User: Here is the target, an endonuclease from a Planctomycetota bacterium, possibly just one domain: MGNSCVKEVGAGIGQRVVVVLPLPPRELSPNARPHWAAKARAVRQYRETAYLSSLAVRPARPLHAARVTSRFFFRTQRRRDRDNLLASLKPAFDGIADARVVANDAGMIHMPVEQYVDRTDPRVEIAVETLP
And here is the starting design, a 71-residue minibinder: QRRLRFRLFSLLQKFEFGDNDIEAFKEFLKLVKQLKNKEVARAYLKRMKKYVKNDKEYREQVDKVLKKVKQ

Structure prediction before any mutation:
């Protein structure tokens, strides 16, 4: 009994990186109604900071398929729409792809957004890891 | 190193629209040398060089630090 062919089934060598960013500025919220120039500036700036932060943690080779978990750490507890939170990160995902953490943002499989409270260090942690 | 990168980005943003804050520029050059990852340091310096391209003195100072970081 026990000599069945048990193949170890796992993703390849697991790679996991975490890109840490400031919370997205309010102009990136789908609910915001900013002047178009302010929104365009916020998009460029958030994409740029995501790019620069990603360089510090990027893997040796871009991941072609990756599970992406976005964790928000807010100063206060509030009900927030998960789809709106994910949408506010679009420039960040573009910046992560710009840094070649992933081959392109189409290879990102987004997990449900998570929300936490951290009064001392509000931030977003974007974990990018190989699919199993 | 994360807080250093965030401070550097904050300083960099002052120059996107032509700000001439000499103290922010001096601080940027000081802090960028403290980055352990030279690729990241060069990326910040290239962005600053783009933003100060019309200021010969600033551009030259950025280039001097770029040469140091490559070593």
């Amino acid at each position: 009994m026990g000599n069945s062919c048990v193949k170890e089934v796992g993703a390849g060598i697991g790679q996991r990186v975490v890109v840490v960013l400031p919370l997205p500025p309010r102009e990136l919220s789908p609910n915001a109604r900013p002047h178009w120039a302010a929104k365009a500036r916020a998009v460029r700036q958030y994409r740029e900071t995501a790019y620069l932060s990603s360089l510090a943690v990027r893997p040796a080779r871009p991941l072609h398929a990756a599970r992406v978990t976005s964790r928000f750490f807010f100063r206060t507890q509030r009900r927030r729409d998960r789809d709106n939170l994910l949408a506010s990160l679009k420039p960040a995902f573009d910046g992560i792809a710009d840094a070649r953490v992933v081959a392109n943002d189409a290879g990102m499989i987004h997990m449900p957004v998570e929300q936490y409270v951290d009064r001392t260090d509000p931030r977003v942690e974007i974990a990018v890891e190989t699919l199993p | 190193q994360r807080r250093l990168r965030f401070r550097l980005f904050s300083l960099l943003q002052k120059f996107e629209f032509g700000d001439n804050d000499i103290e922010a520029f001096k601080e940027f050059l000081k802090l960028v040398k403290q980055l352990k990852n030279k690729e990241v340091a060069r990326a910040y310096l290239k962005r600053m060089k783009k933003y100060v391209k019309n200021d010969k003195e600033y551009r030259e100072q950025v280039d001097k630090v770029l040469k140091k970081v490559k070593q």
What does the site look like?

Expert: It is mostly helical, running along the target's Arg41, Gln45, Glu48, Thr49, Leu52, Leu55 and Ala56, with Val20, Leu21, Pro22 and Asp121 in nearby strands and loops. The binder meets it with helix 1, the following loop and helix 3. All structures and effects here come from prediction and may not reflect real binding. Swaps always refer to the binder, and each variant is compared with the baseline, the best design so far.

User: What does N37F/E39R do?

Expert: Predicted affinity is about the same. The binder's loop residue Phe37 gains packing on the target's Ala56. In helix 3, Arg39 hydrogen-bonds to the backbone of target Leu55, but replaces a salt bridge to target Arg58 with a like-charge pairing. These effects may cancel, and the baseline stays.

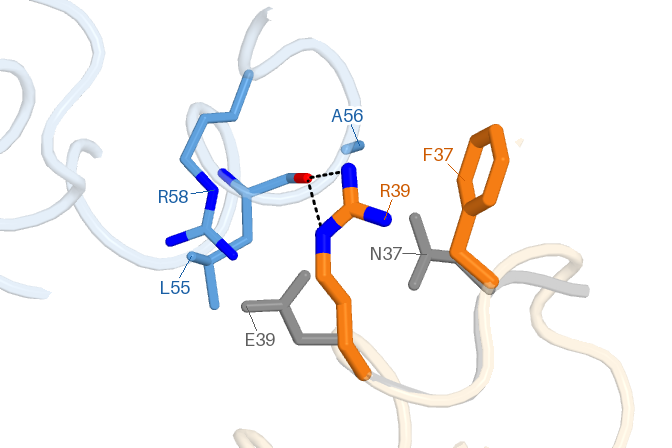
N37F and E39R beside target Leu55, Ala56 and Arg58, with old side chains gray, new ones orange and target residues blue. The close-ups each come from a single predicted structure, whose polar contacts are dashed; some don't hold up in repeat predictions, and the text doesn't count them.

User: And L12R/N37D?

Expert: It ranks worse. The binder's Leu12, in helix 1, and Asn37 only graze the target, and the variant cannot be placed reliably, so contacts offer no explanation.

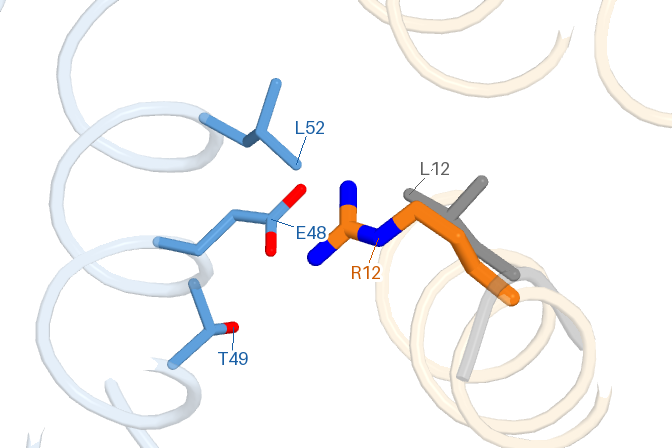
L12R laid onto the baseline pose, near target Glu48, Thr49 and Leu52.

User: What about F9L/Q13H?

Expert: That is a large predicted gain, and it becomes the baseline. In helix 1, Leu9 keeps the phenylalanine's packing on target Thr49 and Leu52 while withdrawing from Gln45 and Glu48. The binder's His13 still lies against target Gln45, but its hydrogen bond goes to Glu48 instead. A smaller hydrophobic group may fit better and leave the polar residues to histidine, though neither swap can be credited alone.

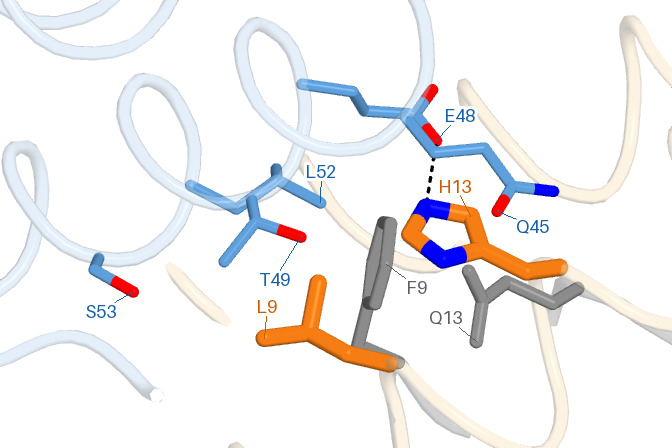
F9L and Q13H with target Gln45, Glu48, Thr49 and Leu52.

User: How does R5I/F6M fare?

Expert: It is a poorer predicted binder. In helix 1, Ile5 gives up arginine's contact with target Ala56 and merely brushes Ser53. Where the binder's Phe6 covers target Val20, Leu21 and Pro22, methionine reaches only Pro22. Binder Leu9 also loses target Leu52, so thinner hydrophobic packing is a plausible cause.

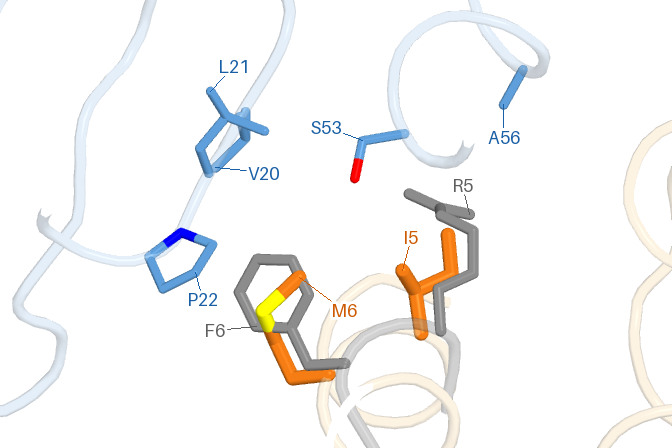
R5I and F6M with target Val20, Leu21, Pro22, Ser53 and Ala56.

User: What happens with L9V/E39M/R47Q?

Expert: The predicted effect is negative. The binder's shorter Val9 touches target Thr49 but misses Leu52. In helix 3, Met39 trades the salt bridge with target Arg58 for packing on Leu55, while Gln47 only hydrogen-bonds and packs with target Glu48, losing arginine's salt bridge there and its contact with Leu52. Any of these could contribute.

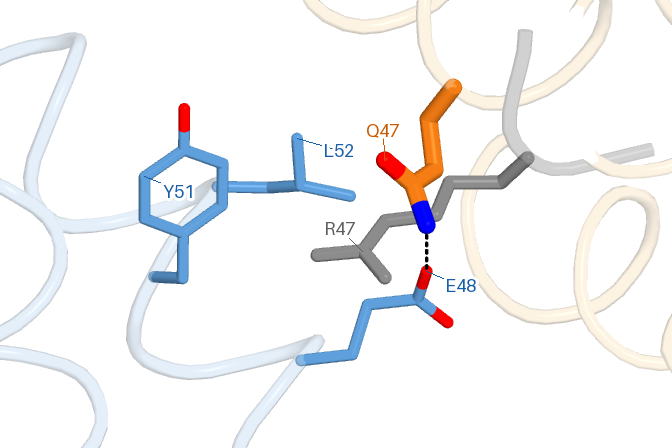
R47Q beside target Glu48, Tyr51 and Leu52.

User: And L12A/A43F?

Expert: It ranks far worse, with no dependable pose. The binder's Leu12 and Ala43 both sit at the fringe of target Leu52. Shrinking one and enlarging the other might disturb the binder's own helix packing, but that is a guess.

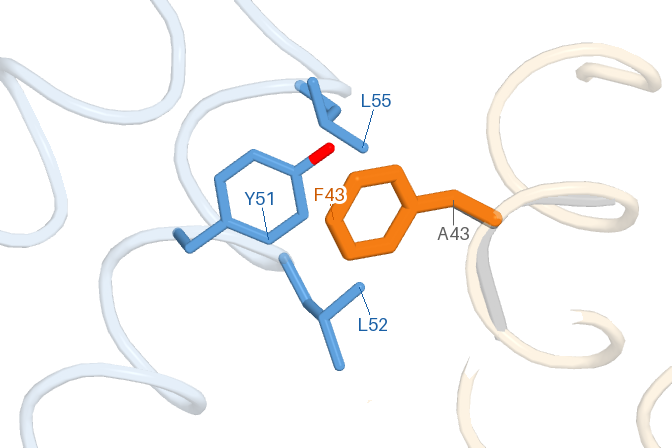
A43F laid onto the baseline pose, near target Tyr51, Leu52 and Leu55.

User: What does R2H/F6M/E16D give?

Expert: Little change in predicted affinity, so the baseline holds. The binder's His2 keeps target Val20 but loses the salt bridge to Asp121, and Met6 covers target Leu21 and Pro22 without Val20. In the loop, Asp16 retains glutamate's links to target Arg44 and Gln45 and adds a salt bridge to Arg41, perhaps compensating.

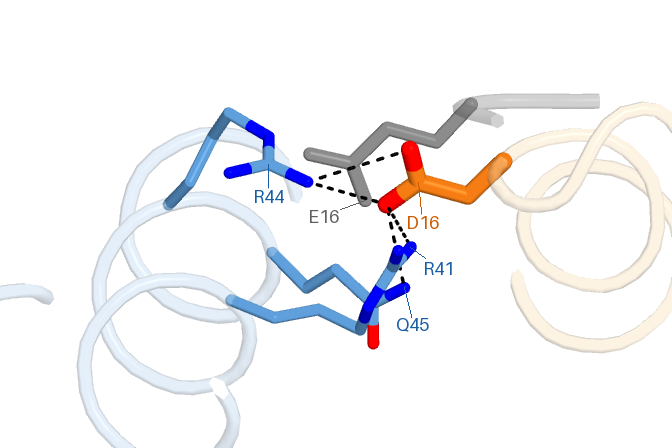
E16D with target Arg41, Arg44 and Gln45.

User: How about F6M/H13Q/Y44W?

Expert: A large predicted loss, and the placement is uncertain. The swaps remove the binder's ring on target Val20, Leu21 and Pro22, undo the histidine bonded to target Glu48, and enlarge the helix 3 residue on target Leu52. Their shares cannot be separated.

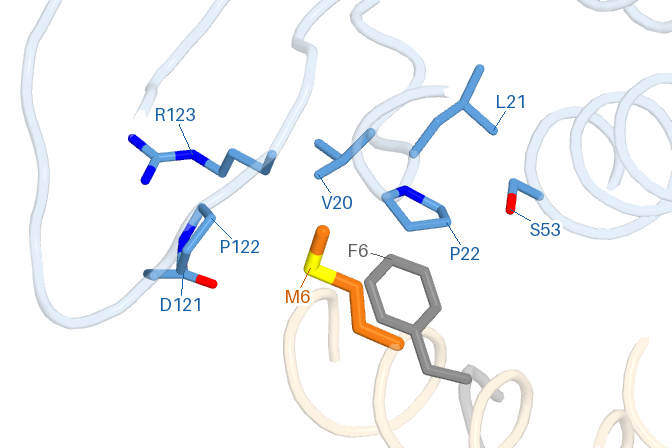
F6M with target Val20, Leu21, Pro22 and their neighbours.

User: And F6M/R47Y?

Expert: Predicted affinity is much lower. The binder's Met6 touches only target Pro22. Its Tyr47 packs on target Glu48, Tyr51 and Leu52 but cannot form a salt bridge. The wider ring contact seems not to repay the lost charge pairing and the lost phenylalanine.

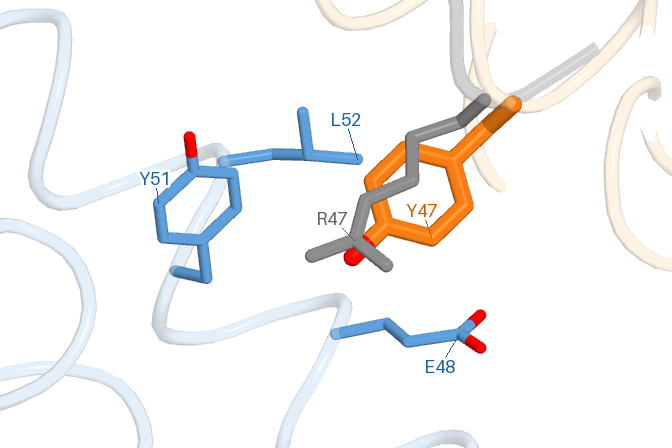
R47Y beside target Glu48, Tyr51 and Leu52.

User: What about F6M/R47G?

Expert: This ranks worse. Binder Met6 again meets only target Pro22, and Gly47, lacking a side chain, scarcely touches target Glu48. The binder's Lys50 takes over the salt bridge to Glu48, which may explain why the drop is smaller than with tyrosine.

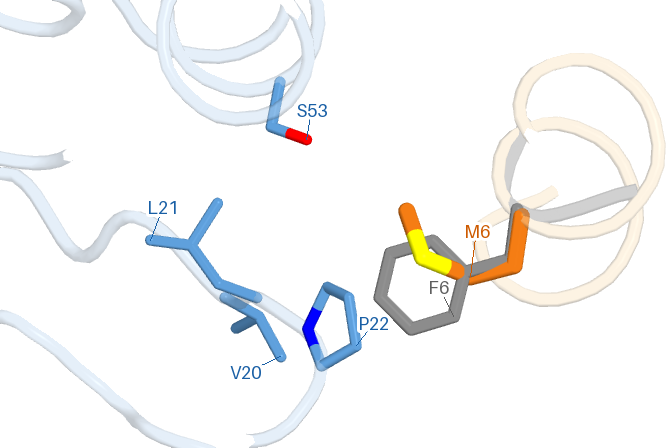
F6M with target Val20, Leu21, Pro22 and Ser53.

User: How does R2E/R47K compare?

Expert: It is a far poorer predicted binder. The binder's Lys47 preserves arginine's packing and its salt bridge to target Glu48. Binder Glu2 still touches target Val20, but loses the salt bridge to Asp121 and brings negative charge to that acidic region. The charge reversal is the likelier cause, though it is not isolated.

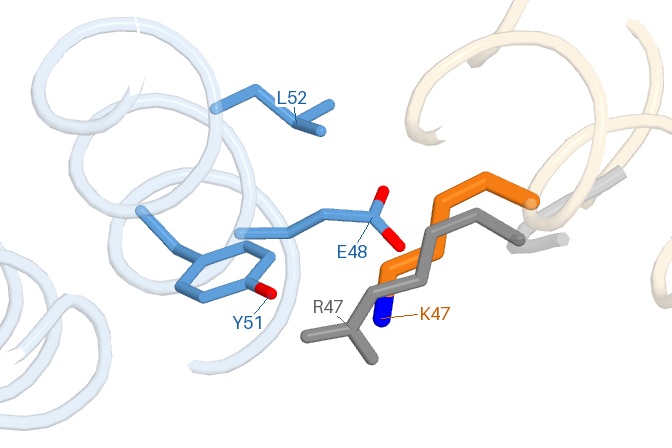
R47K beside target Glu48, Tyr51 and Leu52.

User: And E39D/R47Y/Y51W?

Expert: The predicted effect is strongly negative, and no clear pose emerges. In the baseline, the binder's Arg47 and Tyr51 both make polar bonds to target Glu48, which two bulky rings may serve poorly. Binder Asp39 also shortens the acid that pairs with target Arg58.

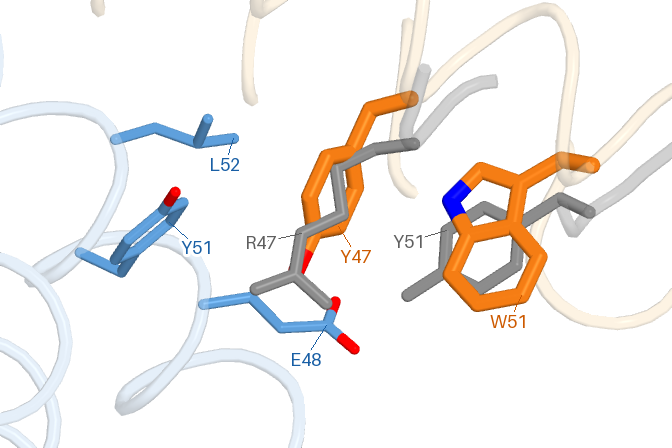
R47Y and Y51W with target Glu48, Tyr51 and Leu52.

User: What does F6N/L12E/E16Q do?

Expert: It ranks far worse, with an unresolved binding position. Two hydrophobic residues in the binder's helix 1 turn polar, including the one covering target Val20, Leu21 and Pro22, and its loop loses the charge that pairs with target Arg44. Each is a possible cause.

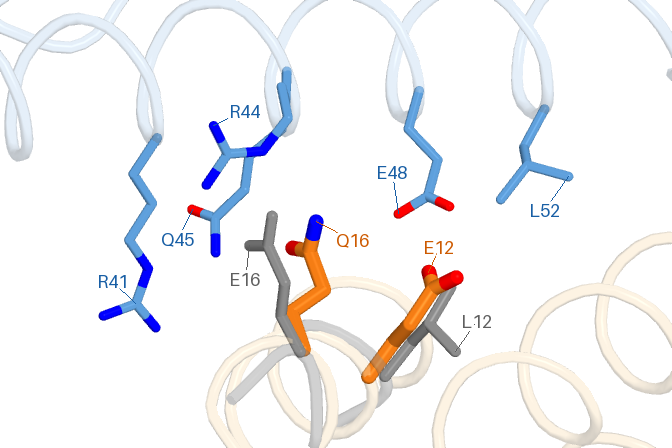
L12E and E16Q laid onto the baseline pose, near target Arg41, Arg44, Gln45, Glu48 and Leu52.

User: How about L12H/F17R/R47L?

Expert: Predicted affinity falls sharply, and the binder adopts a different pose. Its Leu47 moves from target Glu48 and Leu52 to Leu55 and Ala56, while its His12 skims target Tyr51 and Leu55. Binder Arg17 finds no lasting partner, whereas phenylalanine rests on target Arg41. Like-charge repulsion there could contribute.

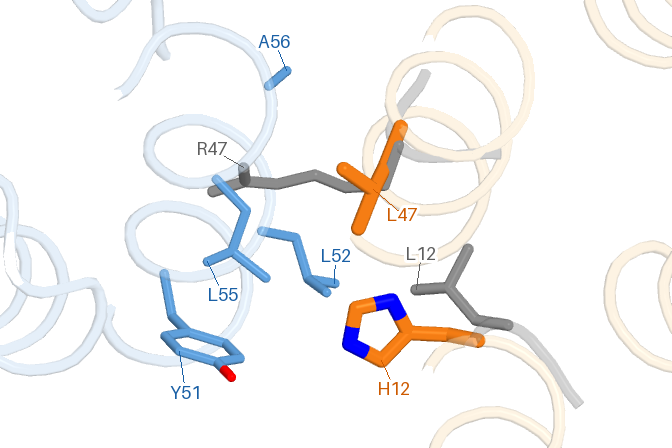
L12H and R47L near target Tyr51, Leu52, Leu55 and Ala56, with the old binder laid onto the new pose.

User: And F17M/E39K?

Expert: A predicted loss. The binder's Met17 still packs on target Arg41, although without a ring to lie against the charged group. Binder Lys39 gives up the salt bridge to target Arg58 and makes no stable contact. Since arginine at 39 is tolerated alongside N37F, charge alone may not explain this.

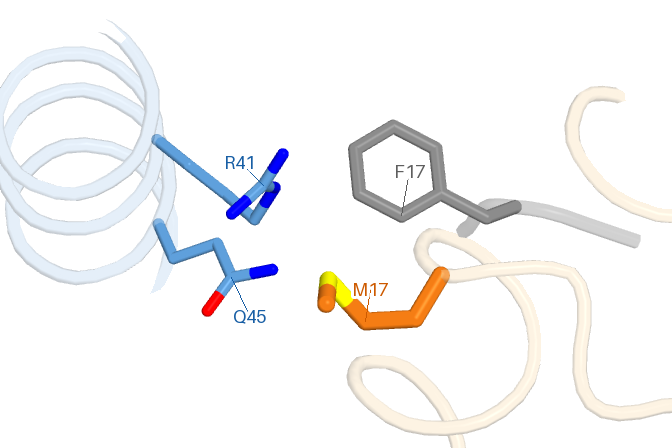
F17M near target Arg41 and Gln45, with the old binder laid onto the new pose.

User: What happens with E16Q/R47L?

Expert: It ranks far worse. Binder Gln16 keeps the hydrogen bond to target Gln45, and binder Leu47 keeps packing on target Leu52, but the salt bridges to target Arg44 and Glu48 both vanish. Losing both without replacement probably accounts for the drop.

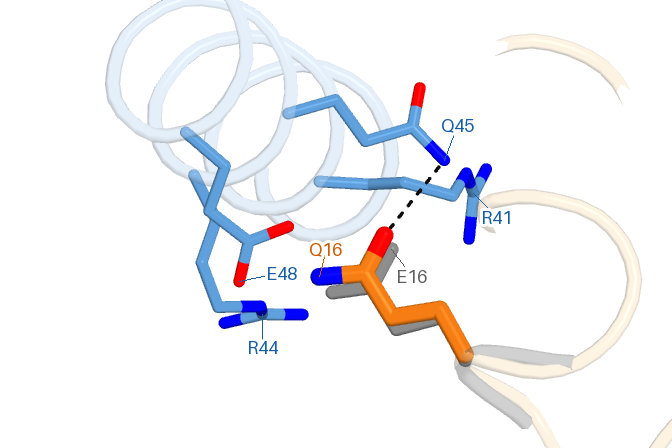
E16Q with target Arg41, Arg44, Gln45 and Glu48.

User: And F17D/R47S?

Expert: The predicted effect is roughly neutral, leaving the baseline in place. Binder Asp17 exchanges ring packing for a salt bridge to target Arg41 and a hydrogen bond to Gln45. Binder Ser47 hydrogen-bonds to target Glu48, and binder Lys50 supplies the salt bridge. These links may offset the missing arginine and the new closeness of binder Glu16 to that same acid.

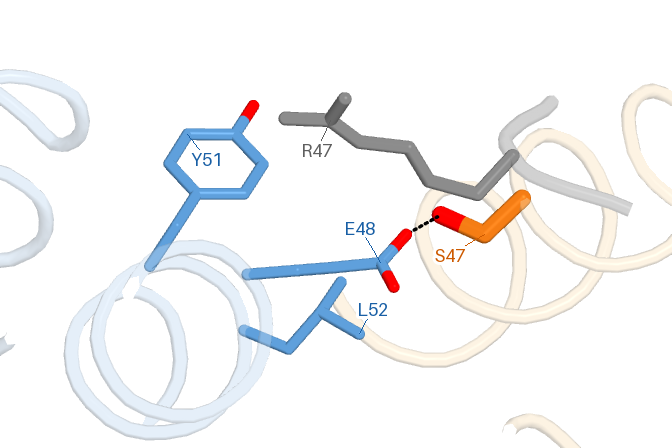
R47S beside target Glu48, Tyr51 and Leu52.

User: What about L9I/E16D/Y51K?

Expert: It is a much better predicted binder and becomes the baseline. Binder Ile9 keeps target Thr49 and Leu52, and binder Lys51 turns a hydrogen bond with target Glu48 into a salt bridge. The binder's Tyr44 gains a hydrogen bond to the backbone of target Leu52. Binder Asp16 holds target Gln45, but loses Arg44 and sits near the like-charged Glu48. Added charge pairing and a closer fit are plausible reasons, though no swap is isolated.

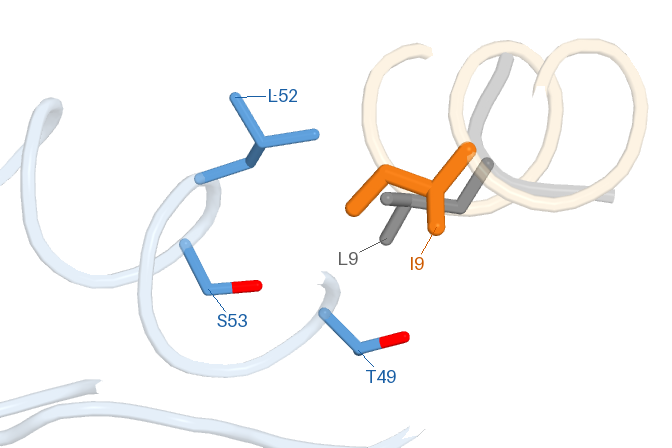
L9I with target Thr49, Leu52 and Ser53.

User: How does F6M/Y44W fare?

Expert: Predicted affinity is lower. Binder Met6 retains only target Pro22. Binder Trp44 still packs on target Leu52 but, lacking tyrosine's hydroxyl, loses the backbone hydrogen bond. Binder Ile9 also slips off Leu52, suggesting a looser fit.

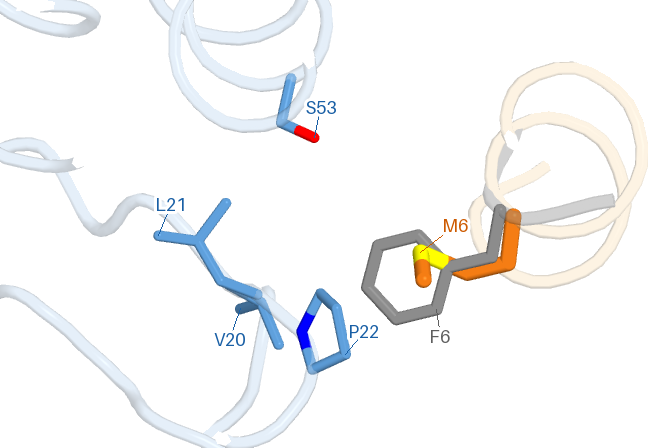
F6M with target Val20, Leu21, Pro22 and Ser53.

User: Which design is best overall?

Expert: The one carrying F9I/Q13H/E16D/Y51K, which ranks far better than the start and has a confidently predicted interface: QRRLRFRLISLLHKFDFGDNDIEAFKEFLKLVKQLKNKEVARAYLKRMKKKVKNDKEYREQVDKVLKKVKQ

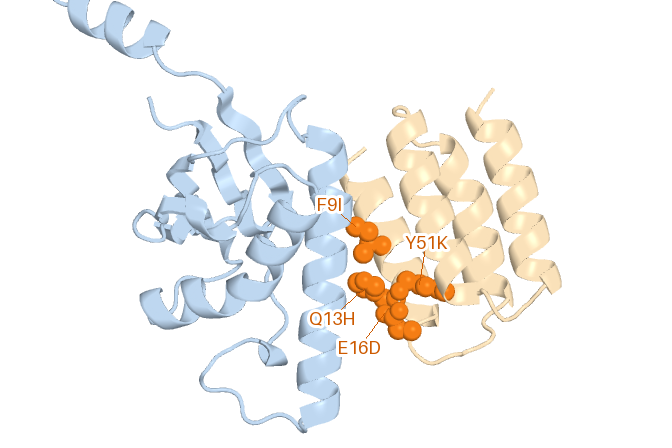
The final complex, with the target pale blue, the binder pale orange and side chains that differ from the start as orange spheres.

User: So what does this target want from a binder?

Expert: The predictions favor hydrophobic packing combined with polar partners for target Glu48, though every variant mixes swaps, so single-position lessons are inferences.

For packing, they favor the binder's Phe6 over target Val20, Leu21 and Pro22, isoleucine or leucine at binder position 9 on target Thr49 and Leu52, and binder Tyr44 on Leu52 and its backbone. Target Glu48 is best served by the binder's His13, Arg47 and Lys51. At the edges, binder Arg2 pairs with target Asp121, an acid at binder position 16 bonds to target Gln45, and binder Phe17 meets target Arg41, where aspartate may also serve.

The predictions discourage an acid at binder position 2, valine at 9, tryptophan at 44, and leaving target Glu48 without a positive partner. Methionine at binder position 6 at best breaks even. The binder's Leu12 is also worth keeping: it hardly touches the target, yet every variant replacing it ranks worse.